Biochemist: A tyrosine stands out on one of the target's strands, in a site made mostly of loops. The protein is lipocalin Cav p 2.0101-like isoform X1 from Manis, possibly just one domain of it.

Target: MLSNTGHSPSCCRRTAGTMKMRALLLTLLLGLVSANHEPASEDDYPSVSRIQSSGWKSSYCIPGDWYSVLKAANDTKKITENGELRFYIRRLRCSEGCDKINIDFYTKVNGICQTHSIESTKRENDTYEVDFKGKISFKFTVTSRGVLLIYAEHTDADGKKTVVTELLAKVPQIKKREYDNFKNFSQKKGITGEKIEDVTITDTCPLIVH

Starting 77-residue minibinder: GPERFRVEFRGRRYYVDVYDDVRRVRIYDDRGRPAERVRVYAHGNRDEFDIYVYDEDDDDFNYERWRYNPDEQRRRR

In silico complex, binder last:
Amino acid sequence: MLSNTGHSPSCCRRTAGTMKMRALLLTLLLGLVSANHEPASEDDYPSVSRIQSSGWKSSYCIPGDWYSVLKAANDTKKITENGELRFYIRRLRCSEGCDKINIDFYTKVNGICQTHSIESTKRENDTYEVDFKGKISFKFTVTSRGVLLIYAEHTDADGKKTVVTELLAKVPQIKKREYDNFKNFSQKKGITGEKIEDVTITDTCPLIVH
Amino acid sequence: GPERFRVEFRGRRYYVDVYDDVRRVRIYDDRGRPAERVRVYAHGNRDEFDIYVYDEDDDDFNYERWRYNPDEQRRRR
Repeated sequence: MLSNTGHSPSCCRRTAGTMKMRALLLTLLLGLVSANHEPASEDDYPSVSRIQSSGWKSSYCIPGDWYSVLKAANDTKKITENGELRFYIRRLRCSEGCDKINIDFYTKVNGICQTHSIESTKRENDTYEVDFKGKISFKFTVTSRGVLLIYAEHTDADGKKTVVTELLAKVPQIKKREYDNFKNFSQKKGITGEKIEDVTITDTCPLIVH
Repeated sequence: GPERFRVEFRGRRYYVDVYDDVRRVRIYDDRGRPAERVRVYAHGNRDEFDIYVYDEDDDDFNYERWRYNPDEQRRRR
């Protein structure tokens, strides 16, 4: 932790899976499974089934599974429950070079999750724009592993502007340091004295988007 | 009290306690001690939820996912 200064996230680096290790791991796993002796004790614990592991490999890249955790705004009614900007982010998908970013998210209407997928386009200074109930412009900042900070401006059809900050995380569980950093980030963006919303409390929507 | 589940992560066995609000979870190693290098998160409701087990210090931020769905498991039997 040599610096708390934010940086722009990269479009991505691919996970380095080595072919040498795959061949060795397969042989060892087969041998271990064959020699493995475990008590069959399903009755002692409720059954859970292994399902697909995460495909996202880097916490410093824009594309991947990301979950909304914290939001703040200079108009809190926009981000409280039933607010038009209370998003439950699930995934960011990039075109080549992240010139376009598709944002997959839910909103809730009367407790019912509504699926959205919208496409944003990169403008100058790594700022993205997208149409959603008006216009949203936004920019990413990376300050810690597995966390993305977002500064956004929403302009509604009447021209009213709202400043929003948001924290996304690879797992919707953050430490106090990350919360405090988000608070400082929001204050630097002009959101002072406003309540930070923890959207995970009301996030009843599926974690996997299809 | 919480309900305990057995999961695996990187070839090692762990025990996960899931509380009534599902989002409150604890993870223990195979010696019954709180896991130090492995973290856990759960999402869903009491009838169906997923458990995520991960190492936050991994450069690639990989996780394993486990699903609890007893109604689906009964139908498959």

Structural biologist: That is the target's Tyr67. All the structures and binding effects here come from computation, not measurement. Each mutant is built on the best design so far and compared with it.

Biochemist: What does Phe5His do on the binder's first strand?

Structural biologist: It ranks worse. Phe5 rests against the target's Pro46 and Val48, and the histidine mutant cannot be placed reliably. A polar ring probably suits that hydrophobic patch less well, so Phe5 stays.

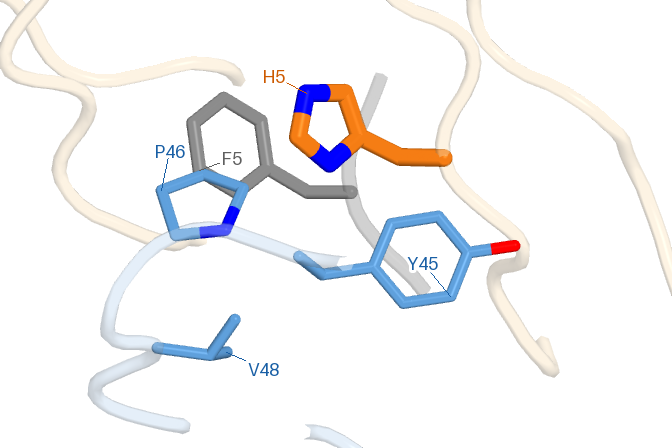
Phe5His beside target Tyr45, Pro46 and Val48, with the old side chain gray, the new one orange and target residues blue. Only one of the repeated predictions is pictured each time, with dashes for its possible hydrogen bonds; the text goes by what most predictions agree on, which may be fewer bonds.

Biochemist: And Tyr63Asn, on strand 6?

Structural biologist: That is predicted to destabilize the complex. Tyr63 lies against the target's Ser54, while the mutant's position is uncertain. A small amide may be unable to replace the ring's broad surface.

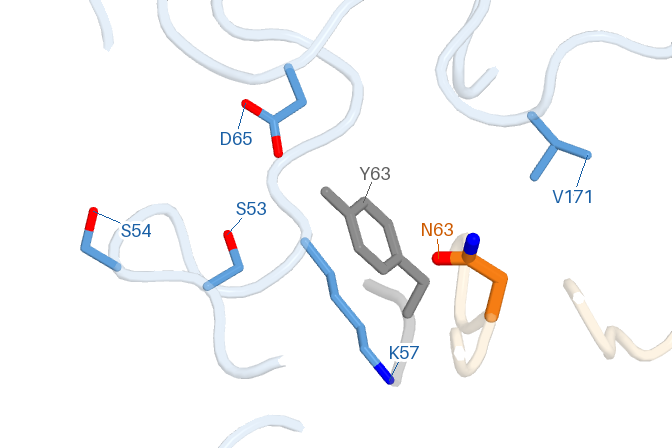
Tyr63Asn with target Ser54, Lys57 and Val171.

Biochemist: How about Asp60His/Arg67Leu on the same strand?

Structural biologist: The pair is expected to hurt. Binder Asp60 and Arg67 make backbone hydrogen bonds with target Lys57 and Ser49, respectively, and Arg67 also touches target Ile51. Such bonds need no particular side chain, and without a dependable model of the mutant I cannot blame either change. The starting design stands.

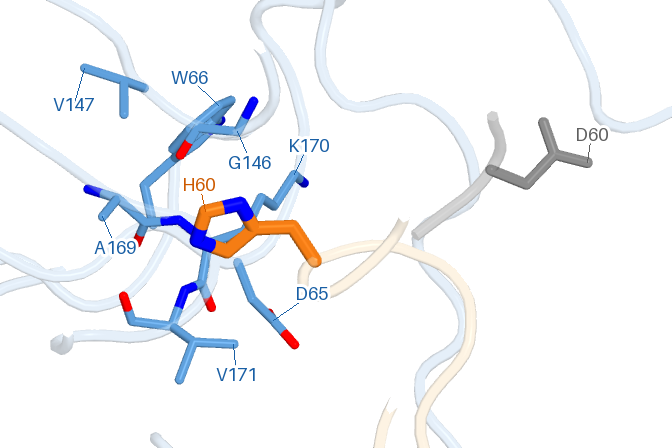
Asp60His, overlaid near target Gly146, Lys170 and Val171.

Biochemist: What happens with Tyr52Phe/Gln73Asn?

Structural biologist: The modelled interface improves, and both changes carry forward. On strand 5, Tyr52 only grazes target Leu207 and Ile208, whereas Phe52 settles against target Tyr67, Val171 and Pro172. Shedding the hydroxyl plausibly lets the ring enter this largely nonpolar patch. In the binder's helix, Asn73 turns a faint contact with target Ser47 into a hydrogen bond to its backbone and also touches Pro46. Either change could contribute, and binder Glu56 meanwhile loses its salt bridge to target Lys175.

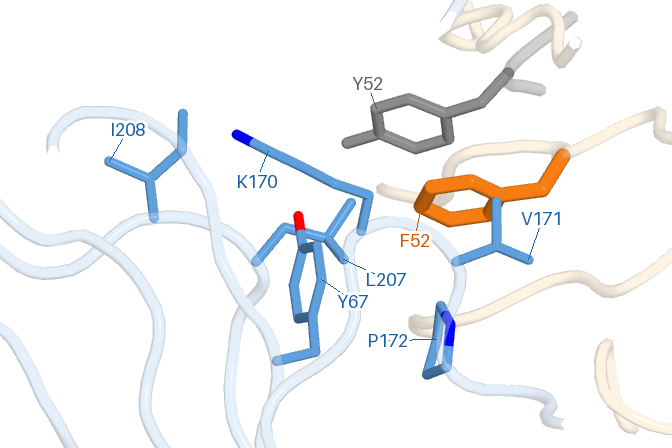
Tyr52Phe among target Tyr67, Val171, Pro172 and Leu207.

Biochemist: Then Glu3Gln/Asp50His/Glu56Asp/Trp66Tyr?

Structural biologist: This ranks better and becomes the best design so far. His50 extends the aspartate's contact with target Leu207 to Ile51 and Ile208, a hydrophobic setting that may prefer a ring to a carboxylate. Asp56 trades a backbone hydrogen bond to target Lys175 for salt bridges with Lys175 and Arg145, though it nears the like-charged Glu178. Gln3 keeps its contact with target Pro46, and Tyr66 covers target Val48, Ser49 and Arg50 as tryptophan does. The credit belongs to the set.

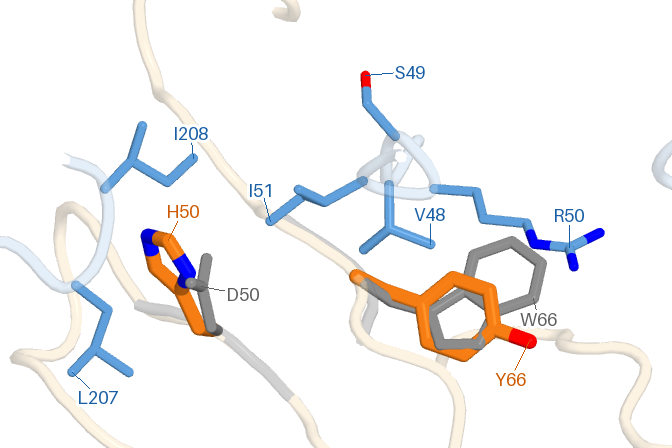
Trp66Tyr and Asp50His, overlaid beside target Val48, Arg50, Ile51 and Leu207.

Biochemist: What about His43Arg, on strand 4?

Structural biologist: The modelled interface deteriorates, so His43 remains. Both residues touch target Asp203 and Leu207. Arginine adds a salt bridge to Asp203, but its hydrogen bond moves from the backbone of target Cys205 to that of Asp203. Perhaps the compact ring's fit is worth more than an exposed charge pair.

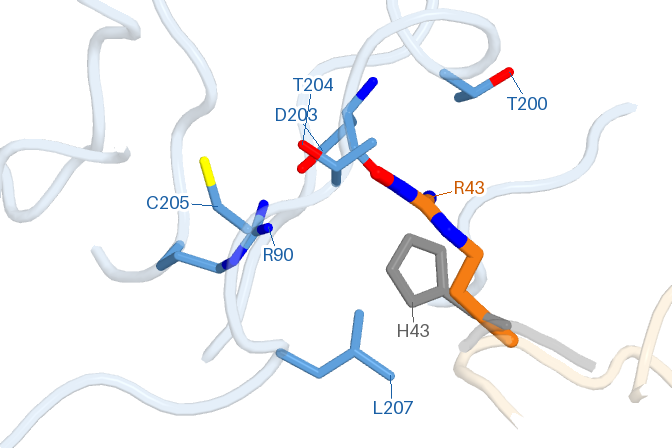
His43Arg near target Asp203, Cys205 and Leu207.

Biochemist: How does Arg6Ile/Tyr41Leu/Arg67Leu/Arg76Met fare?

Structural biologist: It ranks far worse, with no trustworthy placement on the target. Before the changes, Arg6 leans on target Tyr45, Tyr41 covers target Val171, Pro172 and Gln173, and binder Arg67 lies along Ser49 and Ile51. Arg76 scarcely reaches the target. Three positive charges and an aromatic ring go at once, so the cause is unresolved.

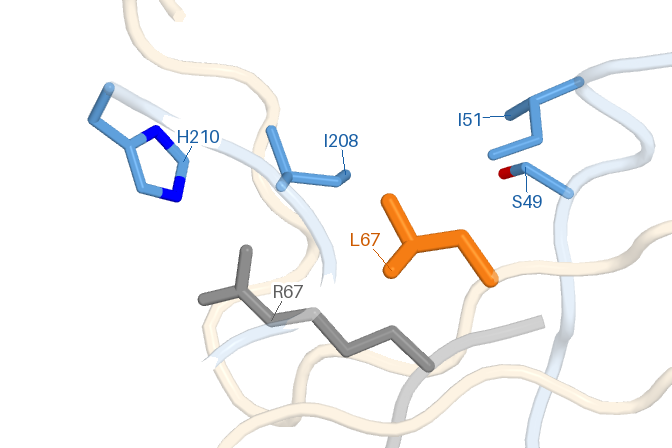
Arg67Leu beside target Ser49, Ile51 and Ile208.

Biochemist: And Phe5Tyr/Phe52Leu?

Structural biologist: They are expected to hurt badly. Tyr5 retains phenylalanine's contacts with target Pro46 and Val48. Leu52 still meets target Tyr67 and Val171 but loses Pro172 and Leu207, and the binder shifts, taking its Tyr63 off target Lys170 and Val171. I suspect leucine underfills the patch, although the added hydroxyl at position 5 may also matter.

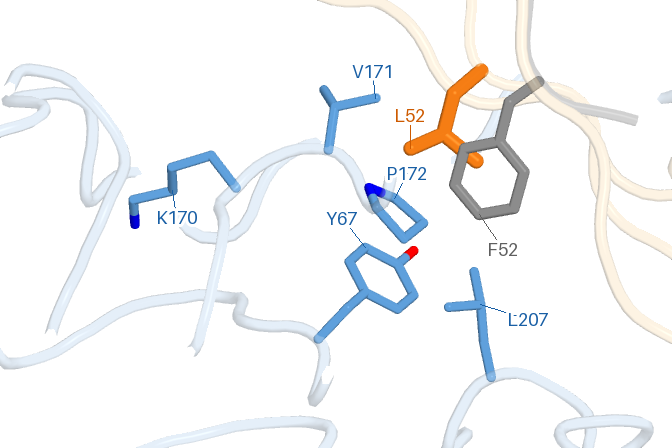
Phe52Leu with target Tyr67, Val171, Pro172 and Leu207.

Biochemist: What comes of Arg4Asp/Asp56Glu?

Structural biologist: This mutant ranks worse and is dropped. Asp4 touches target Tyr45 just as arginine does. Glu56, however, gives up the aspartate's salt bridges to target Arg145 and Lys175, and only brushes the lysine. The longer chain may misplace the charge in this design, but the charge reversal at position 4 could share the blame.

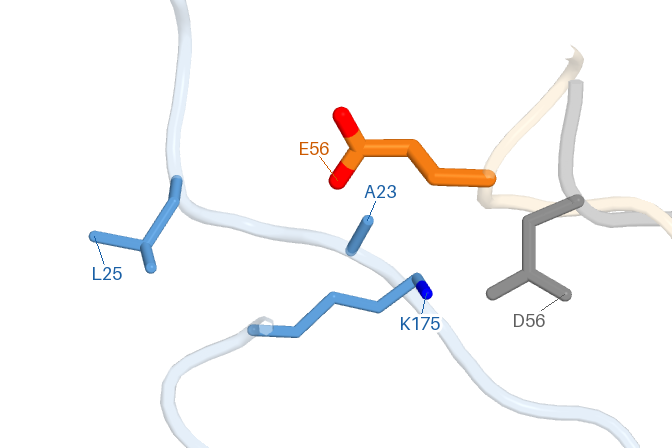
Asp56Glu, overlaid near target Lys175.

Biochemist: And Phe61Leu alone, on strand 6?

Structural biologist: It is predicted to stabilize the complex, and we keep it. Leucine preserves the contacts with target Arg145, Lys170 and Val171 but loses Gly146, while binder Tyr54 loses a hydrogen bond to target Gln173. Those contacts do not explain the gain; the smaller side chain may simply fit more comfortably.

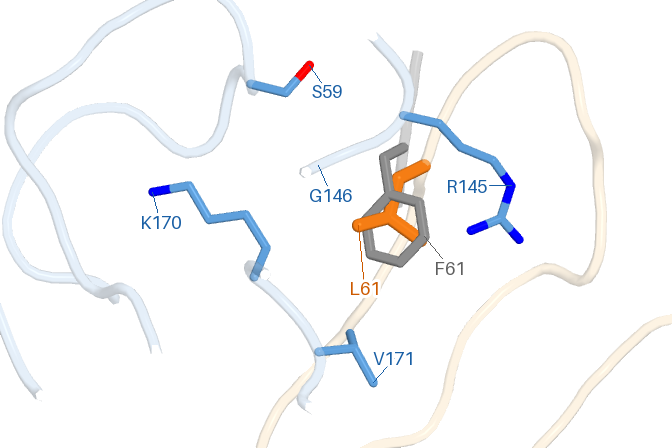
Phe61Leu beside target Arg145, Gly146, Lys170 and Val171.

Biochemist: What of Arg23His/Asp55Glu/Arg67Lys/Asn73Leu?

Structural biologist: The modelled interface deteriorates sharply. Three of the changes remove hydrogen bonds: from Arg23 to the backbone of target Thr200, from Asp55's backbone to target Arg145, and from Asn73 to the backbone of target Ser47. Histidine may be too short for its bond, and leucine has no polar group to offer. Lys67 keeps arginine's contacts with target Ser49 and Ile51. No single loss can be held responsible.

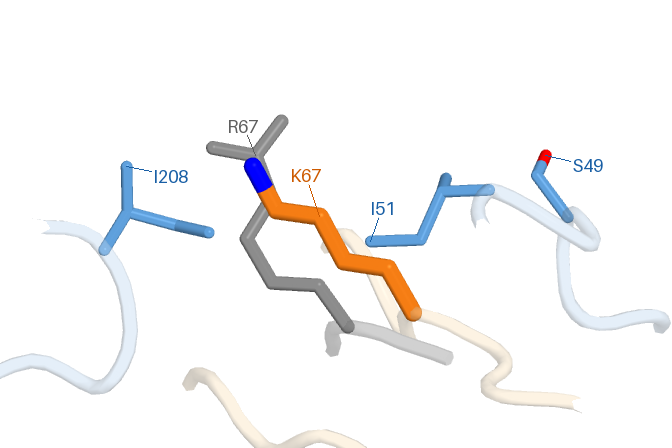
Arg67Lys next to target Ser49, Ile51 and Ile208.

Biochemist: How about Ile51Leu/Asp55Asn/Pro70Arg?

Structural biologist: These are expected to help, giving a new best design so far. Binder residue 51 only skims target Val48 either way, residue 70 has no lasting target contact before or after, and Asn55 loses the backbone bond to target Arg145. Binder Gln3 regains a contact with target Pro46, but that hardly accounts for the result. An effect on the binder's own fold is possible.

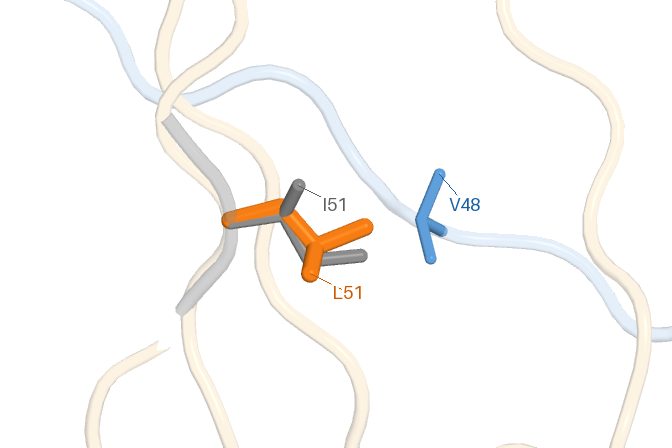
Binder change Ile51Leu near target Val48.

Biochemist: What does Gln3Leu/His50Leu/Phe52Tyr/Leu61Phe give?

Structural biologist: A mutant that ranks much worse. Leu3 leaves target Pro46. Leu50 adds target Ile208 to its Ile51 and Leu207 contacts, and Phe61 adds target Gly146 and Lys170 to Arg145. Tyr52 hydrogen-bonds to target Tyr67 but lets go of Leu207. Elsewhere, binder Arg23 and His43 lose their bonds to the target backbone, so local gains may come at the expense of the wider fit.

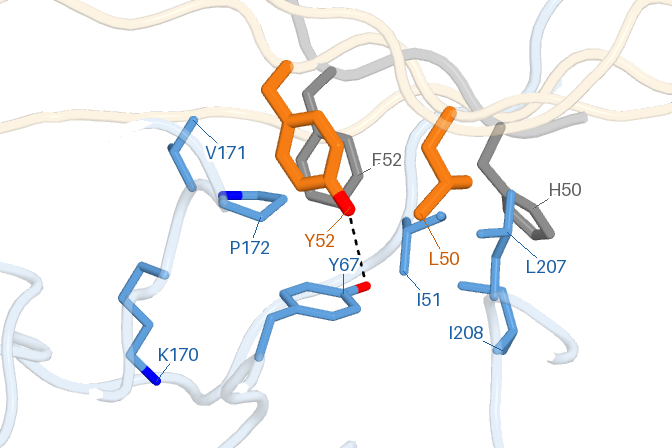
Phe52Tyr and His50Leu among target Ile51, Tyr67, Pro172 and Leu207.

Biochemist: And Phe52Tyr by itself?

Structural biologist: It is predicted to destabilize the complex greatly. The ring keeps all four target partners, Tyr67, Val171, Pro172 and Leu207, and gains a hydrogen bond to Tyr67. Yet binder His50 loses target Ile51, and binder Tyr63 slides from target Lys57 to Ser54. Accommodating the hydroxyl probably costs more than its bond repays. This could explain much of the previous result, and it supports a role for Tyr52Phe in the earlier gain.

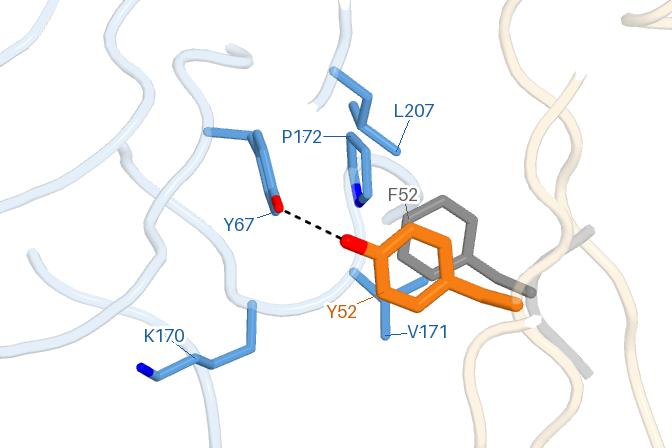
Phe52Tyr with target Tyr67, Val171, Pro172 and Leu207.

Biochemist: What about Arg4Trp/Arg6His/Tyr54Trp/Arg67Ser?

Structural biologist: The modelled interface deteriorates severely, and the binder moves. Positions 4 and 6 both leave target Tyr45, and position 6 loses its hydrogen bond to target Ser41. Ser67 retains only a faint touch on target Ser49, without the backbone bond or the Ile51 contact. Trp54 adds target Gln173 to its Val171 contact, apparently too little to compensate.

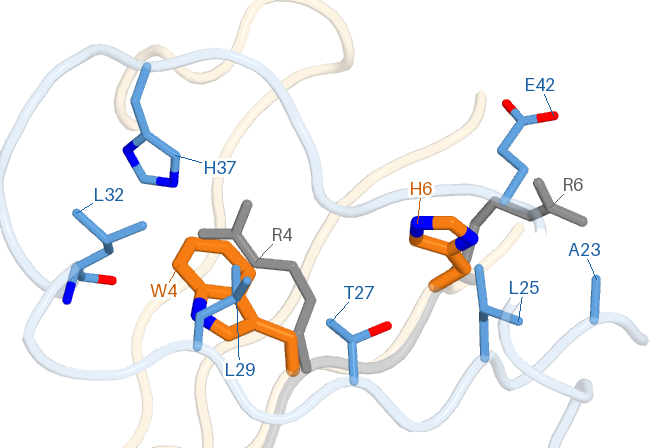
Arg6His and Arg4Trp, overlaid near target Leu29, His37 and Glu42.

Biochemist: Which design comes out best overall?

Structural biologist: The one completed by Ile51Leu/Asp55Asn/Pro70Arg, which also carries Glu3Gln/Asp50His/Tyr52Phe/Glu56Asp/Phe61Leu/Trp66Tyr/Gln73Asn. It ranks far better than the start, and its interface is predicted with confidence.

Final sequence: GPQRFRVEFRGRRYYVDVYDDVRRVRIYDDRGRPAERVRVYAHGNRDEFHLFVYNDDDDDLNYERYRYNRDENRRRR

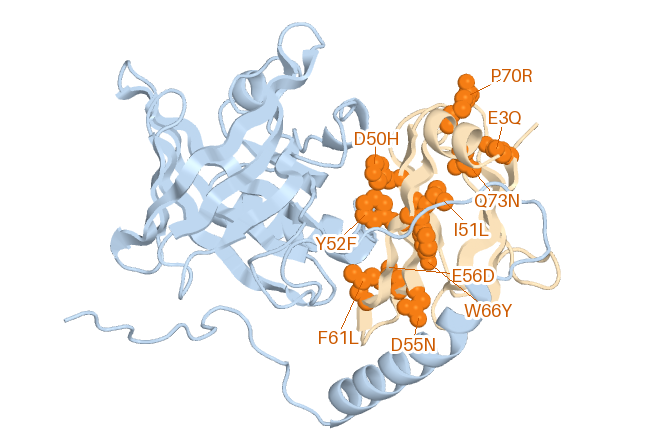
The final complex, with the target pale blue, the binder pale orange and side chains that differ from the start as orange spheres.

Biochemist: So what does this target want from a binder?

Structural biologist: The predictions most clearly favor phenylalanine at binder position 52, against target Tyr67, Val171, Pro172 and Leu207. Single changes also support Phe5 over histidine on target Pro46 and Val48, His43 over arginine near target Cys205, Leu61 over phenylalanine by target Arg145, and Tyr63 over asparagine.

With less certainty, since they change only in groups, they favor a short acid at position 56 between target Arg145 and Lys175, His50 by target Leu207, and Asn73 bonding to target Ser47. The same caution applies to keeping Arg4 and Arg6 on target Tyr45, and a long side chain at position 67, where strand 6 pairs with the backbone of target Ser49 and Ile51.

They argue against a hydroxyl at position 52, stripping several arginines at once, and assuming that an extra hydrogen bond or salt bridge pays for itself when the surrounding fit changes.